Client: The target is a Y4mF family transcriptional regulator from Paracoccaceae.

Target sequence: MIVDTNMTASSITSVSTAEELGRAIRARRLALGLHQADVAMQSGVSAPTVSAIENGKETARIGLVLQICRDLGLQITLST

Starting antibody Fv: VH: QITLKESGPTLVKPTQTLTLTCTVSGFSVEDRPINWIRQPPGKALEWLGVIFLDDEAKYNAAFMSRLTITKDNSKNQVVLTMNNMDPVDTATYYCARSSVRSSRGFIEYWGQGTLVTVSS VL: DIQMTQSPSSLSASVGDRVTITCKASQDIDIYLAWYQQKPGKAPKLLIYDASNRATGVPDRFSGSGYGTDFTFTISSLQPEDIATYFCQQAGRYPFTFGQGTKLEIK

Predicted structure:
């Protein structure tokens, strides 16, 4: 599995749990050189919310998770 | 379109509690942070605080002991409560929407403002 | 808290003039600076965000530049409708703080 998802289309990371998605979000944030507070400020959420999502909070509001992904440039793709 | 409107105008006596309601239309208060900002006559704007998408608030430390910001998602409203008002708190109060996309914390839409006068 | 100091505090210029206003932050705020226009009795209007990006619908004569602590706002050719107070705002850290404003008049 390639965590480095981006440079263009070389890989798709499969996630099946909130914990796996949270780790991918954290990895992307770190690759961008951002602190959790930076993401919180940009996404309009509190810093504890960013931390909880990165740690795999299963009850996180999906709209906030998607907002954070958009602000980090993470593209979420569904496949069958 | 996108509008924010503060309740008022309001006359408050010293020591009383100010309550302002910001009613929003054209978007949901669940989707954008809402700030409260005030401008004393002839003076610079002062940021009071913000309520986030997750319903958590952050306050300017200078006001934190007497300031509460809450929201009611079902009414599309944000409420400012400020205790122990003093004549120096006389100002125009704005509720205002900030962005959540590629720009940080900049205020993209402002309410018309409401005058709060604190005098005996 | 980060203090924002604007210069000048007031300015009088003629239609067609180039106008420059500066804003200095007391700490490094990267590019996280906005410029607002406020006409008498009205709410502020966002003109520039992230130091140099024009907000939607803002005429090309308005521009901004800078990073770190030193920022500049320019009106390339002053128009009669540009009479207003202009101020900067930092968004690098909470609490957000504003410059004291520059009152622009047409002579």
């Amino acid at each position: 599995m390639i965590v480095d998802t981006n440079m263009t289309a070389s890989s798709i990371t499969s996630v099946s749990t909130a914990e796996e998605l949270g780790r991918a979000i954290r990895a992307r944030r770190l690759a961008l050189g951002l602190h959790q507070a930076d993401v919180a400020m940009q996404s309009g959420v509190s810093a504890p919310t960013v931390s909880a999502i990165e740690n795999g909070k299963e009850t996180a509001r999906i709209g906030l998770v998607l907002q954070i992904c958009r602000d980090l440039g993470l593209q979420i793709t569904l496949s069958t | 379109q996108i509008t924010l409107k503060e309740s008022g105008p309001t006359l408050v006596k010293p020591t009383q509690t100010l309550t302002l309601t910001c009613t929003v239309s054209g978007f949901s208060v669940e989707d954008r942070p809402i700030n409260w900002i005030r401008q004393p006559p002839g003076k610079a704007l002062e940021w009071l605080g913000v309520i986030f998408l997750d319903d958590e608030a952050k306050y300017n430390a200078a006001f934190m002991s007497r300031l509460t910001i809450t929201k009611d998602n079902s009414k599309n409203q944000v409420v400012l409560t400020m205790n122990n008002m003093d004549p120096v708190d006389t100002a125009t109060y704005y509720c205002a929407r900030s962005s959540v996309r590629s720009s940080r914390g900049f205020i993209e839409y402002w309410g018309q403002g409401t005058l709060v006068t604190v005098s005996s | 808290d980060i203090q924002m100091t604007q210069s000048p505090s007031s300015l009088s210029a003629s239609v067609g003039d180039r106008v420059t206003i500066t804003c200095k932050a007391s700490q490094d705020i990267d590019i996280y600076l906005a410029w607002y226009q406020q006409k008498p009795g009205k709410a502020p209007k966002l003109l520039i965000y992230d130091a140099s990006n024009r907000a939607t619908g803002v005429p090309d004569r308005f521009s901004g530049s800078g990073y770190g602590t030193d920022f500049t706002f320019t009106i390339s050719s002053l128009q009669p409708e540009d009479i207003a107070t202009y101020f900067c705002q930092q968004a690098g850290r909470y609490p957000f703080t504003f410059g004291q404003g520059t009152k622009l008049e047409i002579k």

Consultant: All the structures and binding effects we discuss are computed predictions, not measurements.

Client: The first candidate has H:L53E and H:D54W, numbering sequentially along each chain, with H: for heavy, L: for light and no prefix for the target. What happens?

Consultant: In CDR-H2, H:Leu53 rests against Gly44 and Leu64, while its backbone hydrogen-bonds to Arg61 and the Gly44 backbone. H:Asp54 touches Val45 and hydrogen-bonds to Thr49 and to both the side chain and backbone of Ser46. The pair is predicted to destabilize the complex greatly, leaving no reliable pose. Losing the aspartate's bonds or putting charge beside Leu64 could be responsible. The starting design remains our template, the running best.

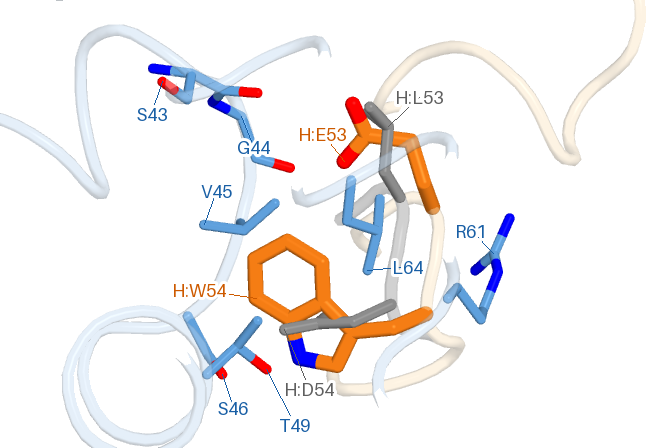
H:D54W and H:L53E near Gly44, Ser46, Thr49 and Leu64, with old side chains gray, new ones orange and target residues blue. Throughout, dashed lines are the polar contacts of just the one model drawn; only those that persist from model to model count as bonds in the text.

Client: What about H:F52W, H:L53D, L:G92M and L:Y94H?

Consultant: H:Phe52 lies along Gly44, Val45 and Ser46, next to H:Leu53 on Gly44 and Leu64. In CDR-L3, L:Tyr94 presses against Met41, which L:Gly92 only grazes. Predicted affinity is much lower, and the binding arrangement is uncertain. An acid again replaces the leucine, but any of the four substitutions could contribute.

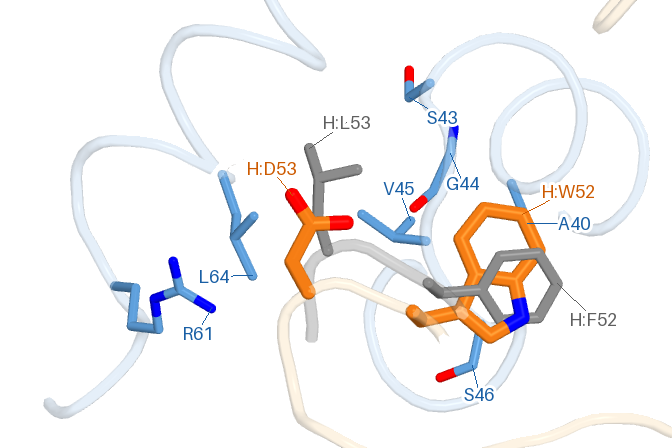
H:L53D and H:F52W with Gly44, Val45, Ser46 and Leu64.

Client: And H:F52H alone?

Consultant: This replaces the phenyl ring lying along Gly44 to Ser46. Predicted affinity is essentially unchanged, so the template stays. Histidine keeps the Gly44 and Val45 contacts, suggesting that a smaller flat ring covers this loop adequately.

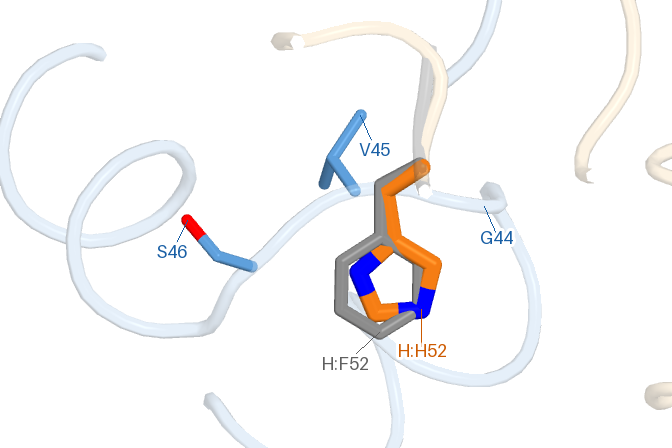
H:F52H beside Gly44, Val45 and Ser46.

Client: How do H:L53E, H:D54Y, H:E56Q and L:A91M fare?

Consultant: H:Leu53 and H:Asp54 hold the Gly44 to Ser46 loop, H:Glu56 touches Ser46, and L:Ala91 brushes Met41. The modelled interaction gets far weaker. No dependable pose emerges, though tyrosine seems unlikely to reproduce the compact aspartate's hydrogen bonds.

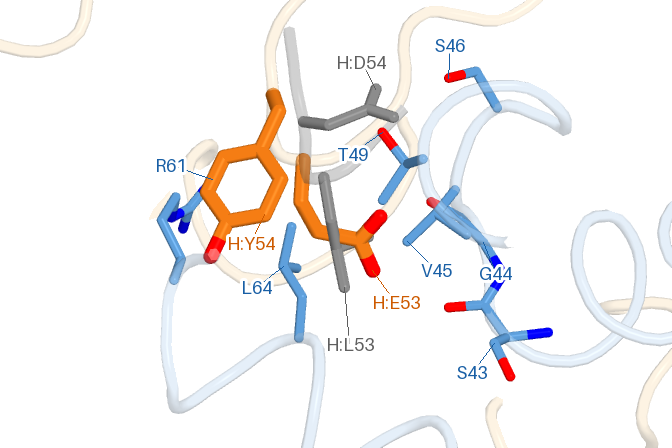
H:D54Y and H:L53E with Gly44, Ser46, Thr49 and Leu64.

Client: What does H:F52Y do?

Consultant: It adds a hydroxyl to the ring covering Gly44, Val45 and Ser46. Predicted affinity decreases. Tyrosine touches the same residues, so the contacts don't explain the loss. Since histidine is tolerated, extra length is a likelier cause than polarity alone.

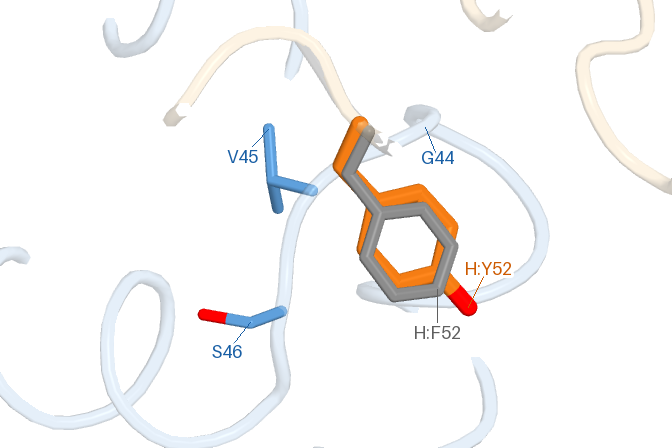
H:F52Y beside Gly44, Val45 and Ser46.

Client: Suppose the candidate has H:E30Q, H:S99R, H:S102Y and H:G105N.

Consultant: H:Ser102 grazes Gln42, and the other three have no lasting target contact. The set is predicted to destabilize the complex. H:Gln30 just reaches Arg61, while the other new residues make no consistent contact. The cause is unclear, perhaps a change in CDR-H3 shape.

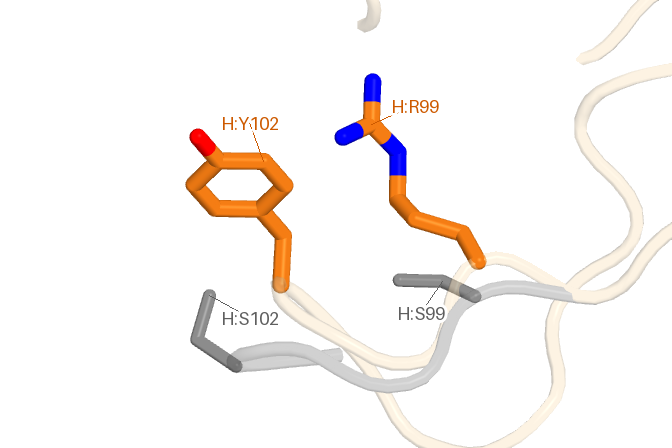
H:S102Y and H:S99R, with no target residue near enough to draw.

Client: What about H:D54K by itself?

Consultant: The aspartate hydrogen-bonds to Ser46 and Thr49. With lysine, predicted affinity decreases sharply and the antibody cannot be placed with confidence. This isolates position 54: a short carboxylate can accept bonds from hydroxyls and a backbone amide, which a long, positive side chain presumably cannot mimic.

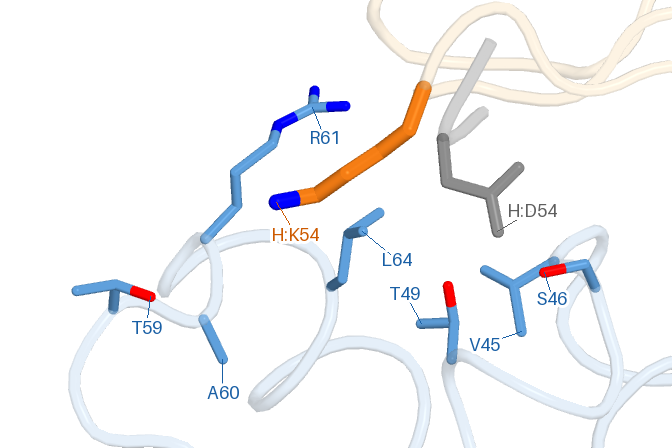
H:D54K with Val45, Ser46, Thr49 and Arg61.

Client: And H:I34V, H:F52H, H:R101G and H:I107L together?

Consultant: Neither isoleucine steadily touches the target. H:Phe52 covers Gly44 to Ser46, and H:Arg101 bonds to Gln42 through its backbone. Predicted affinity is higher, and all four substitutions enter the template. H:His52 touches Gly44 and Val45, H:Gly101 bonds backbone to backbone with Gln42, and H:Val34 and H:Leu107 remain out of contact. Glycine may let CDR-H3 settle more comfortably. Histidine alone is neutral, but none of the others is isolated.

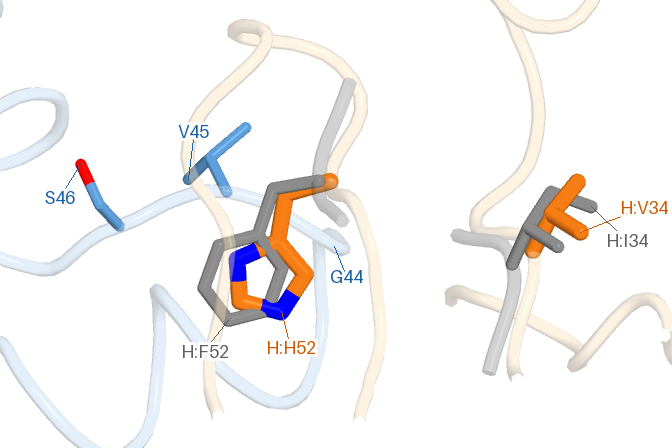
H:F52H and H:I34V, shown with Gly44, Val45 and Ser46.

Client: On that template, what do H:L53Y and H:R104L do?

Consultant: H:Leu53 sits against Gly44 and Leu64, and H:Arg104 leans on Met41. The modelled interaction gets much weaker, with no trustworthy pose. Tyrosine might crowd the backbone bonds at position 53, though losing the arginine could matter too.

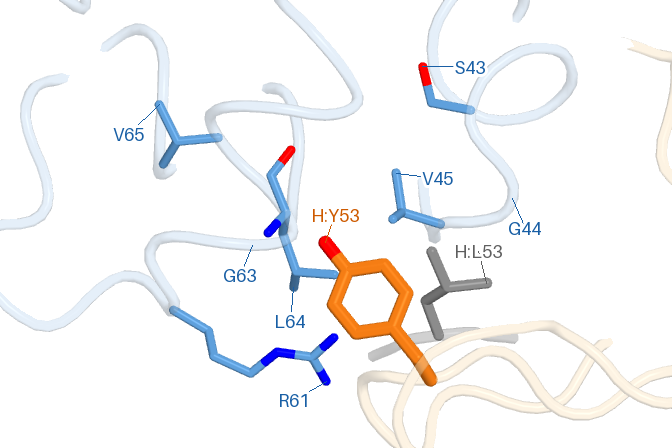
H:L53Y with Gly44, Arg61 and Leu64.

Client: How about H:E30D, H:G101L, H:R104S and L:Y94L?

Consultant: In this template H:Glu30 forms a salt bridge with Arg61, H:Gly101 bonds to Gln42, and H:Arg104 and L:Tyr94 both contact Met41. This candidate is predicted to destabilize the complex severely. Its contacts are unresolved, but stripping cover from Met41 while stiffening position 101 is a plausible cause.

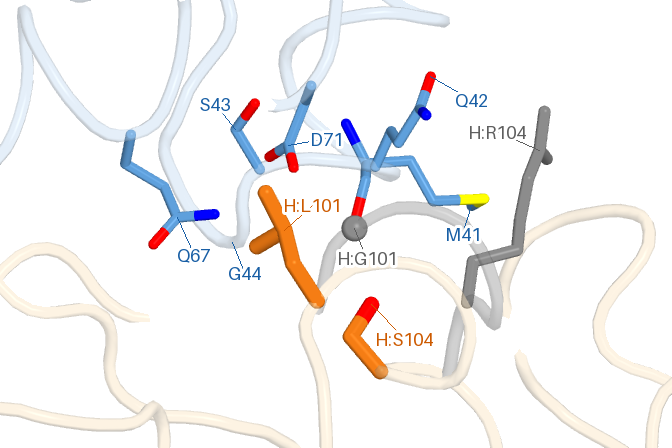
H:R104S and H:G101L near Met41, Gln42 and Ser43.

Client: What happens with H:D54S and H:E56R?

Consultant: Both acids meet Ser46, and H:Asp54 also bonds to Thr49. Predicted affinity is far lower, and no clear pose remains. Serine may be too short to replace the carboxylate, although the charge reversal at position 56 clouds that reading.

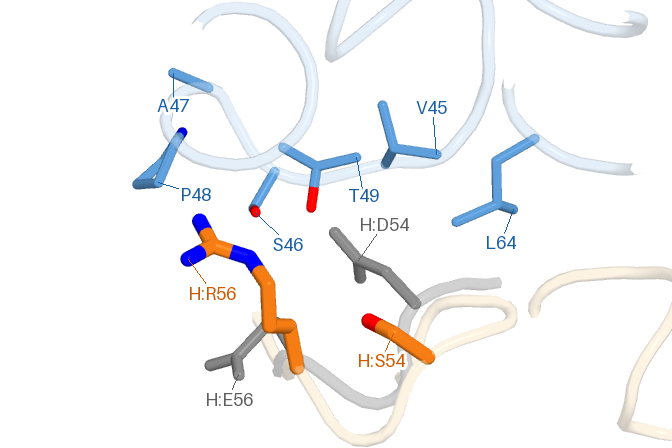
H:D54S and H:E56R with Val45, Ser46 and Thr49.

Client: And L:G92R with L:R93S?

Consultant: Both original residues only skim Met41. The pair is predicted to stabilize the complex and joins the template. L:Arg92 forms a salt bridge with Asp38, L:Ser93 still skims Met41, and H:Arg104 gains contact with Gln42. Moving the positive charge one position along probably brings it within reach of that helical aspartate, though neither substitution appears alone.

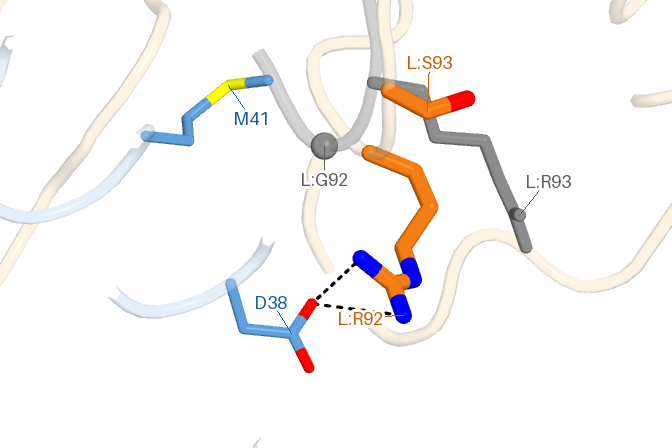
L:G92R and L:R93S beside Asp38 and Met41.

Client: What does H:G101Y do?

Consultant: The glycine's backbone bonds to that of Gln42. Predicted affinity decreases steeply. Tyrosine finds no stable target contact, and H:Leu53 shifts its packing from Gly44 to Val45. The starting design accommodates arginine here, so the difficulty may be a rigid, bulky ring disturbing the fit rather than any side chain at all.

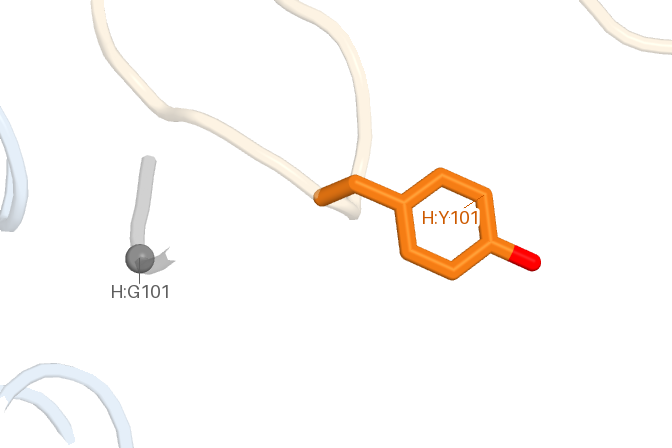
H:G101Y, with no target residue near enough to draw.

Client: What about H:S98M?

Consultant: This CDR-H3 serine has no persistent target contact. The modelled interaction gets stronger, so methionine is carried forward. It lightly touches Met41, while the H:Glu30 salt bridge to Arg61 disappears. It may extend the nonpolar surroundings of Met41, but so faint a contact is only a partial explanation.

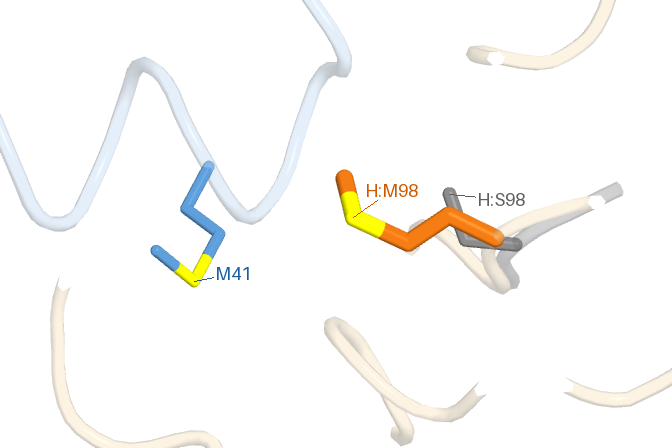
H:S98M beside Met41.

Client: How does a candidate with H:G101D, H:R104H, L:R92H and L:F96Y compare?

Consultant: Both arginines now form salt bridges with Asp38. H:Arg104 also touches Met41 and Gln42, L:Phe96 rests on Met41, and H:Gly101 bonds to Gln42. Predicted affinity is much lower, without a credible pose. Histidines are shorter and mostly neutral, so they probably cannot sustain the bridges; the other substitutions may add to the loss.

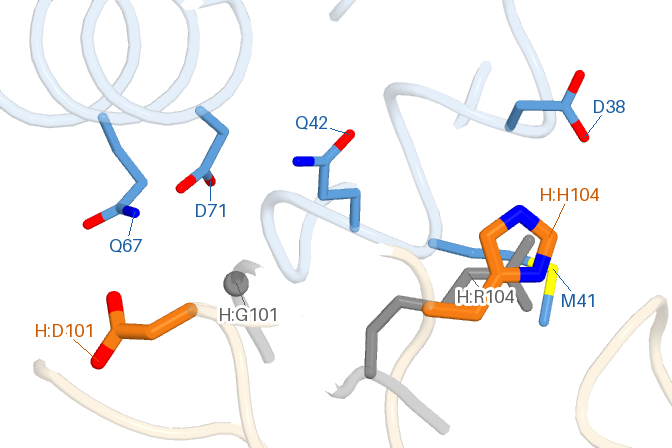
H:R104H and H:G101D with Asp38, Met41 and Gln42.

Client: And H:D54Q with H:G101E?

Consultant: H:Asp54 lies against Val45 and bonds to Ser46 and Thr49, while H:Gly101 holds the Gln42 backbone. These substitutions are predicted to destabilize the complex greatly, and the new contacts cannot be assigned. Both positions are sensitive to single substitutions, so either could account for it.

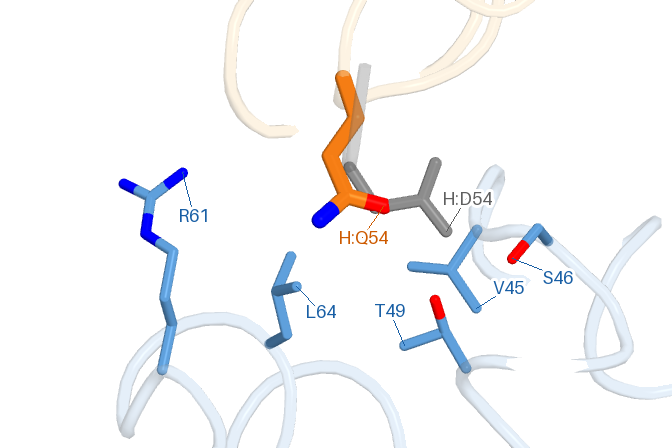
H:D54Q with Val45, Ser46 and Thr49.

Client: What follows from H:P33S, H:H52Q, H:G101L and L:A91W?

Consultant: H:Pro33 touches Gly44, H:His52 now spans Gly44 to Ser46, H:Gly101 bonds to Gln42, and L:Ala91 brushes Met41. The modelled interaction gets far weaker and its geometry is uncertain. Removing two rings from the target loop while adding bulk elsewhere may spoil the fit.

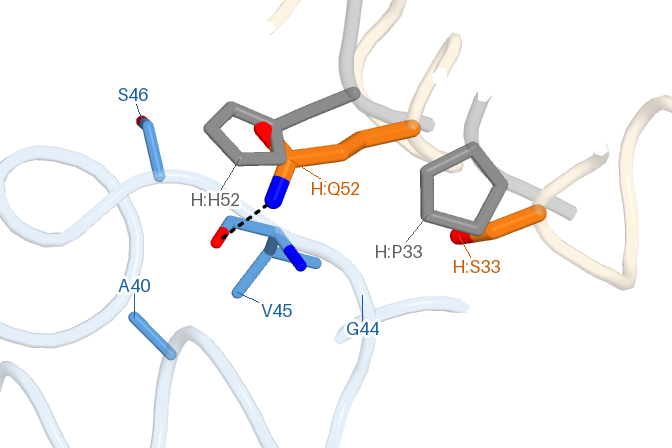
H:H52Q and H:P33S near Gly44, Val45 and Ser46.

Client: What about L:A91V?

Consultant: The alanine makes only glancing contact with Met41. Predicted affinity stays about level, and the template is retained. Valine has no steady contact, and H:Arg104 loses its bridge to Asp38. That bridge may be dispensable when L:Arg92 is present.

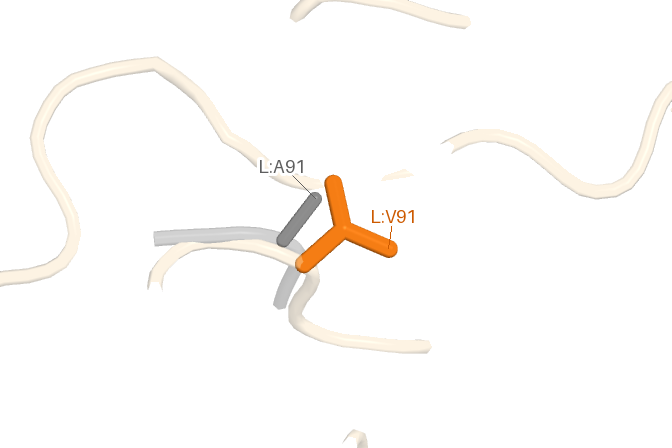
L:A91V, with no target residue near enough to draw.

Client: Which design is best overall?

Consultant: The template carrying H:I34V, H:F52H, H:S98M, H:R101G, H:I107L, L:G92R and L:R93S. Its predicted affinity is far higher than the starting design's, and its interface is modelled with confidence.

Final sequence: VH: QITLKESGPTLVKPTQTLTLTCTVSGFSVEDRPVNWIRQPPGKALEWLGVIHLDDEAKYNAAFMSRLTITKDNSKNQVVLTMNNMDPVDTATYYCARMSVGSSRGFLEYWGQGTLVTVSS VL: DIQMTQSPSSLSASVGDRVTITCKASQDIDIYLAWYQQKPGKAPKLLIYDASNRATGVPDRFSGSGYGTDFTFTISSLQPEDIATYFCQQARSYPFTFGQGTKLEIK

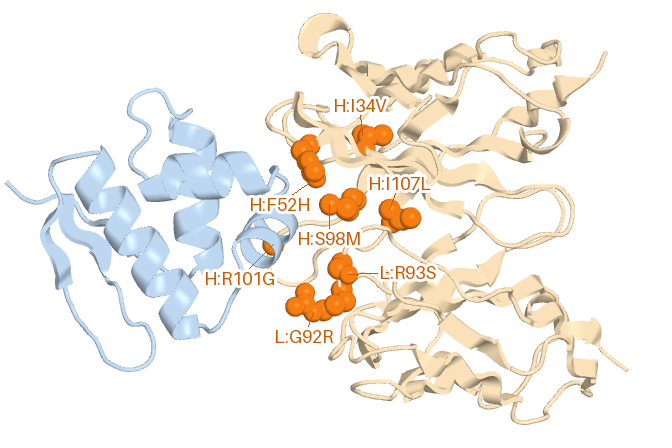
The whole final complex, with the target pale blue, the binder pale orange and side chains that differ from the start as orange spheres.

Client: So what does this target want from a binder?

Consultant: The predictions favor a close fit to the Gly44 to Ser46 loop. That means aspartate at H:54 for hydrogen bonds to Ser46 and Thr49, and a compact ring, phenylalanine or histidine, at H:52. H:Leu53 supplies backbone bonds and nonpolar contact with Leu64, with H:Pro33 and H:Glu56 completing the patch.

On the neighboring helix, they favor surrounding Met41 with L:Tyr94, L:Phe96 and H:Arg104, with methionine nearby at H:98. Arginines at L:92 and H:104 complement Asp38, and glycine at H:101 suits the backbone bond to Gln42.

They argue most directly against lysine at H:54 and tyrosine at H:52 or H:101. Every candidate replacing H:Leu53, H:Asp54 or H:Arg104 has much lower predicted affinity, so keeping all three is prudent, although the evidence for the leucine and arginine comes only from combined substitutions.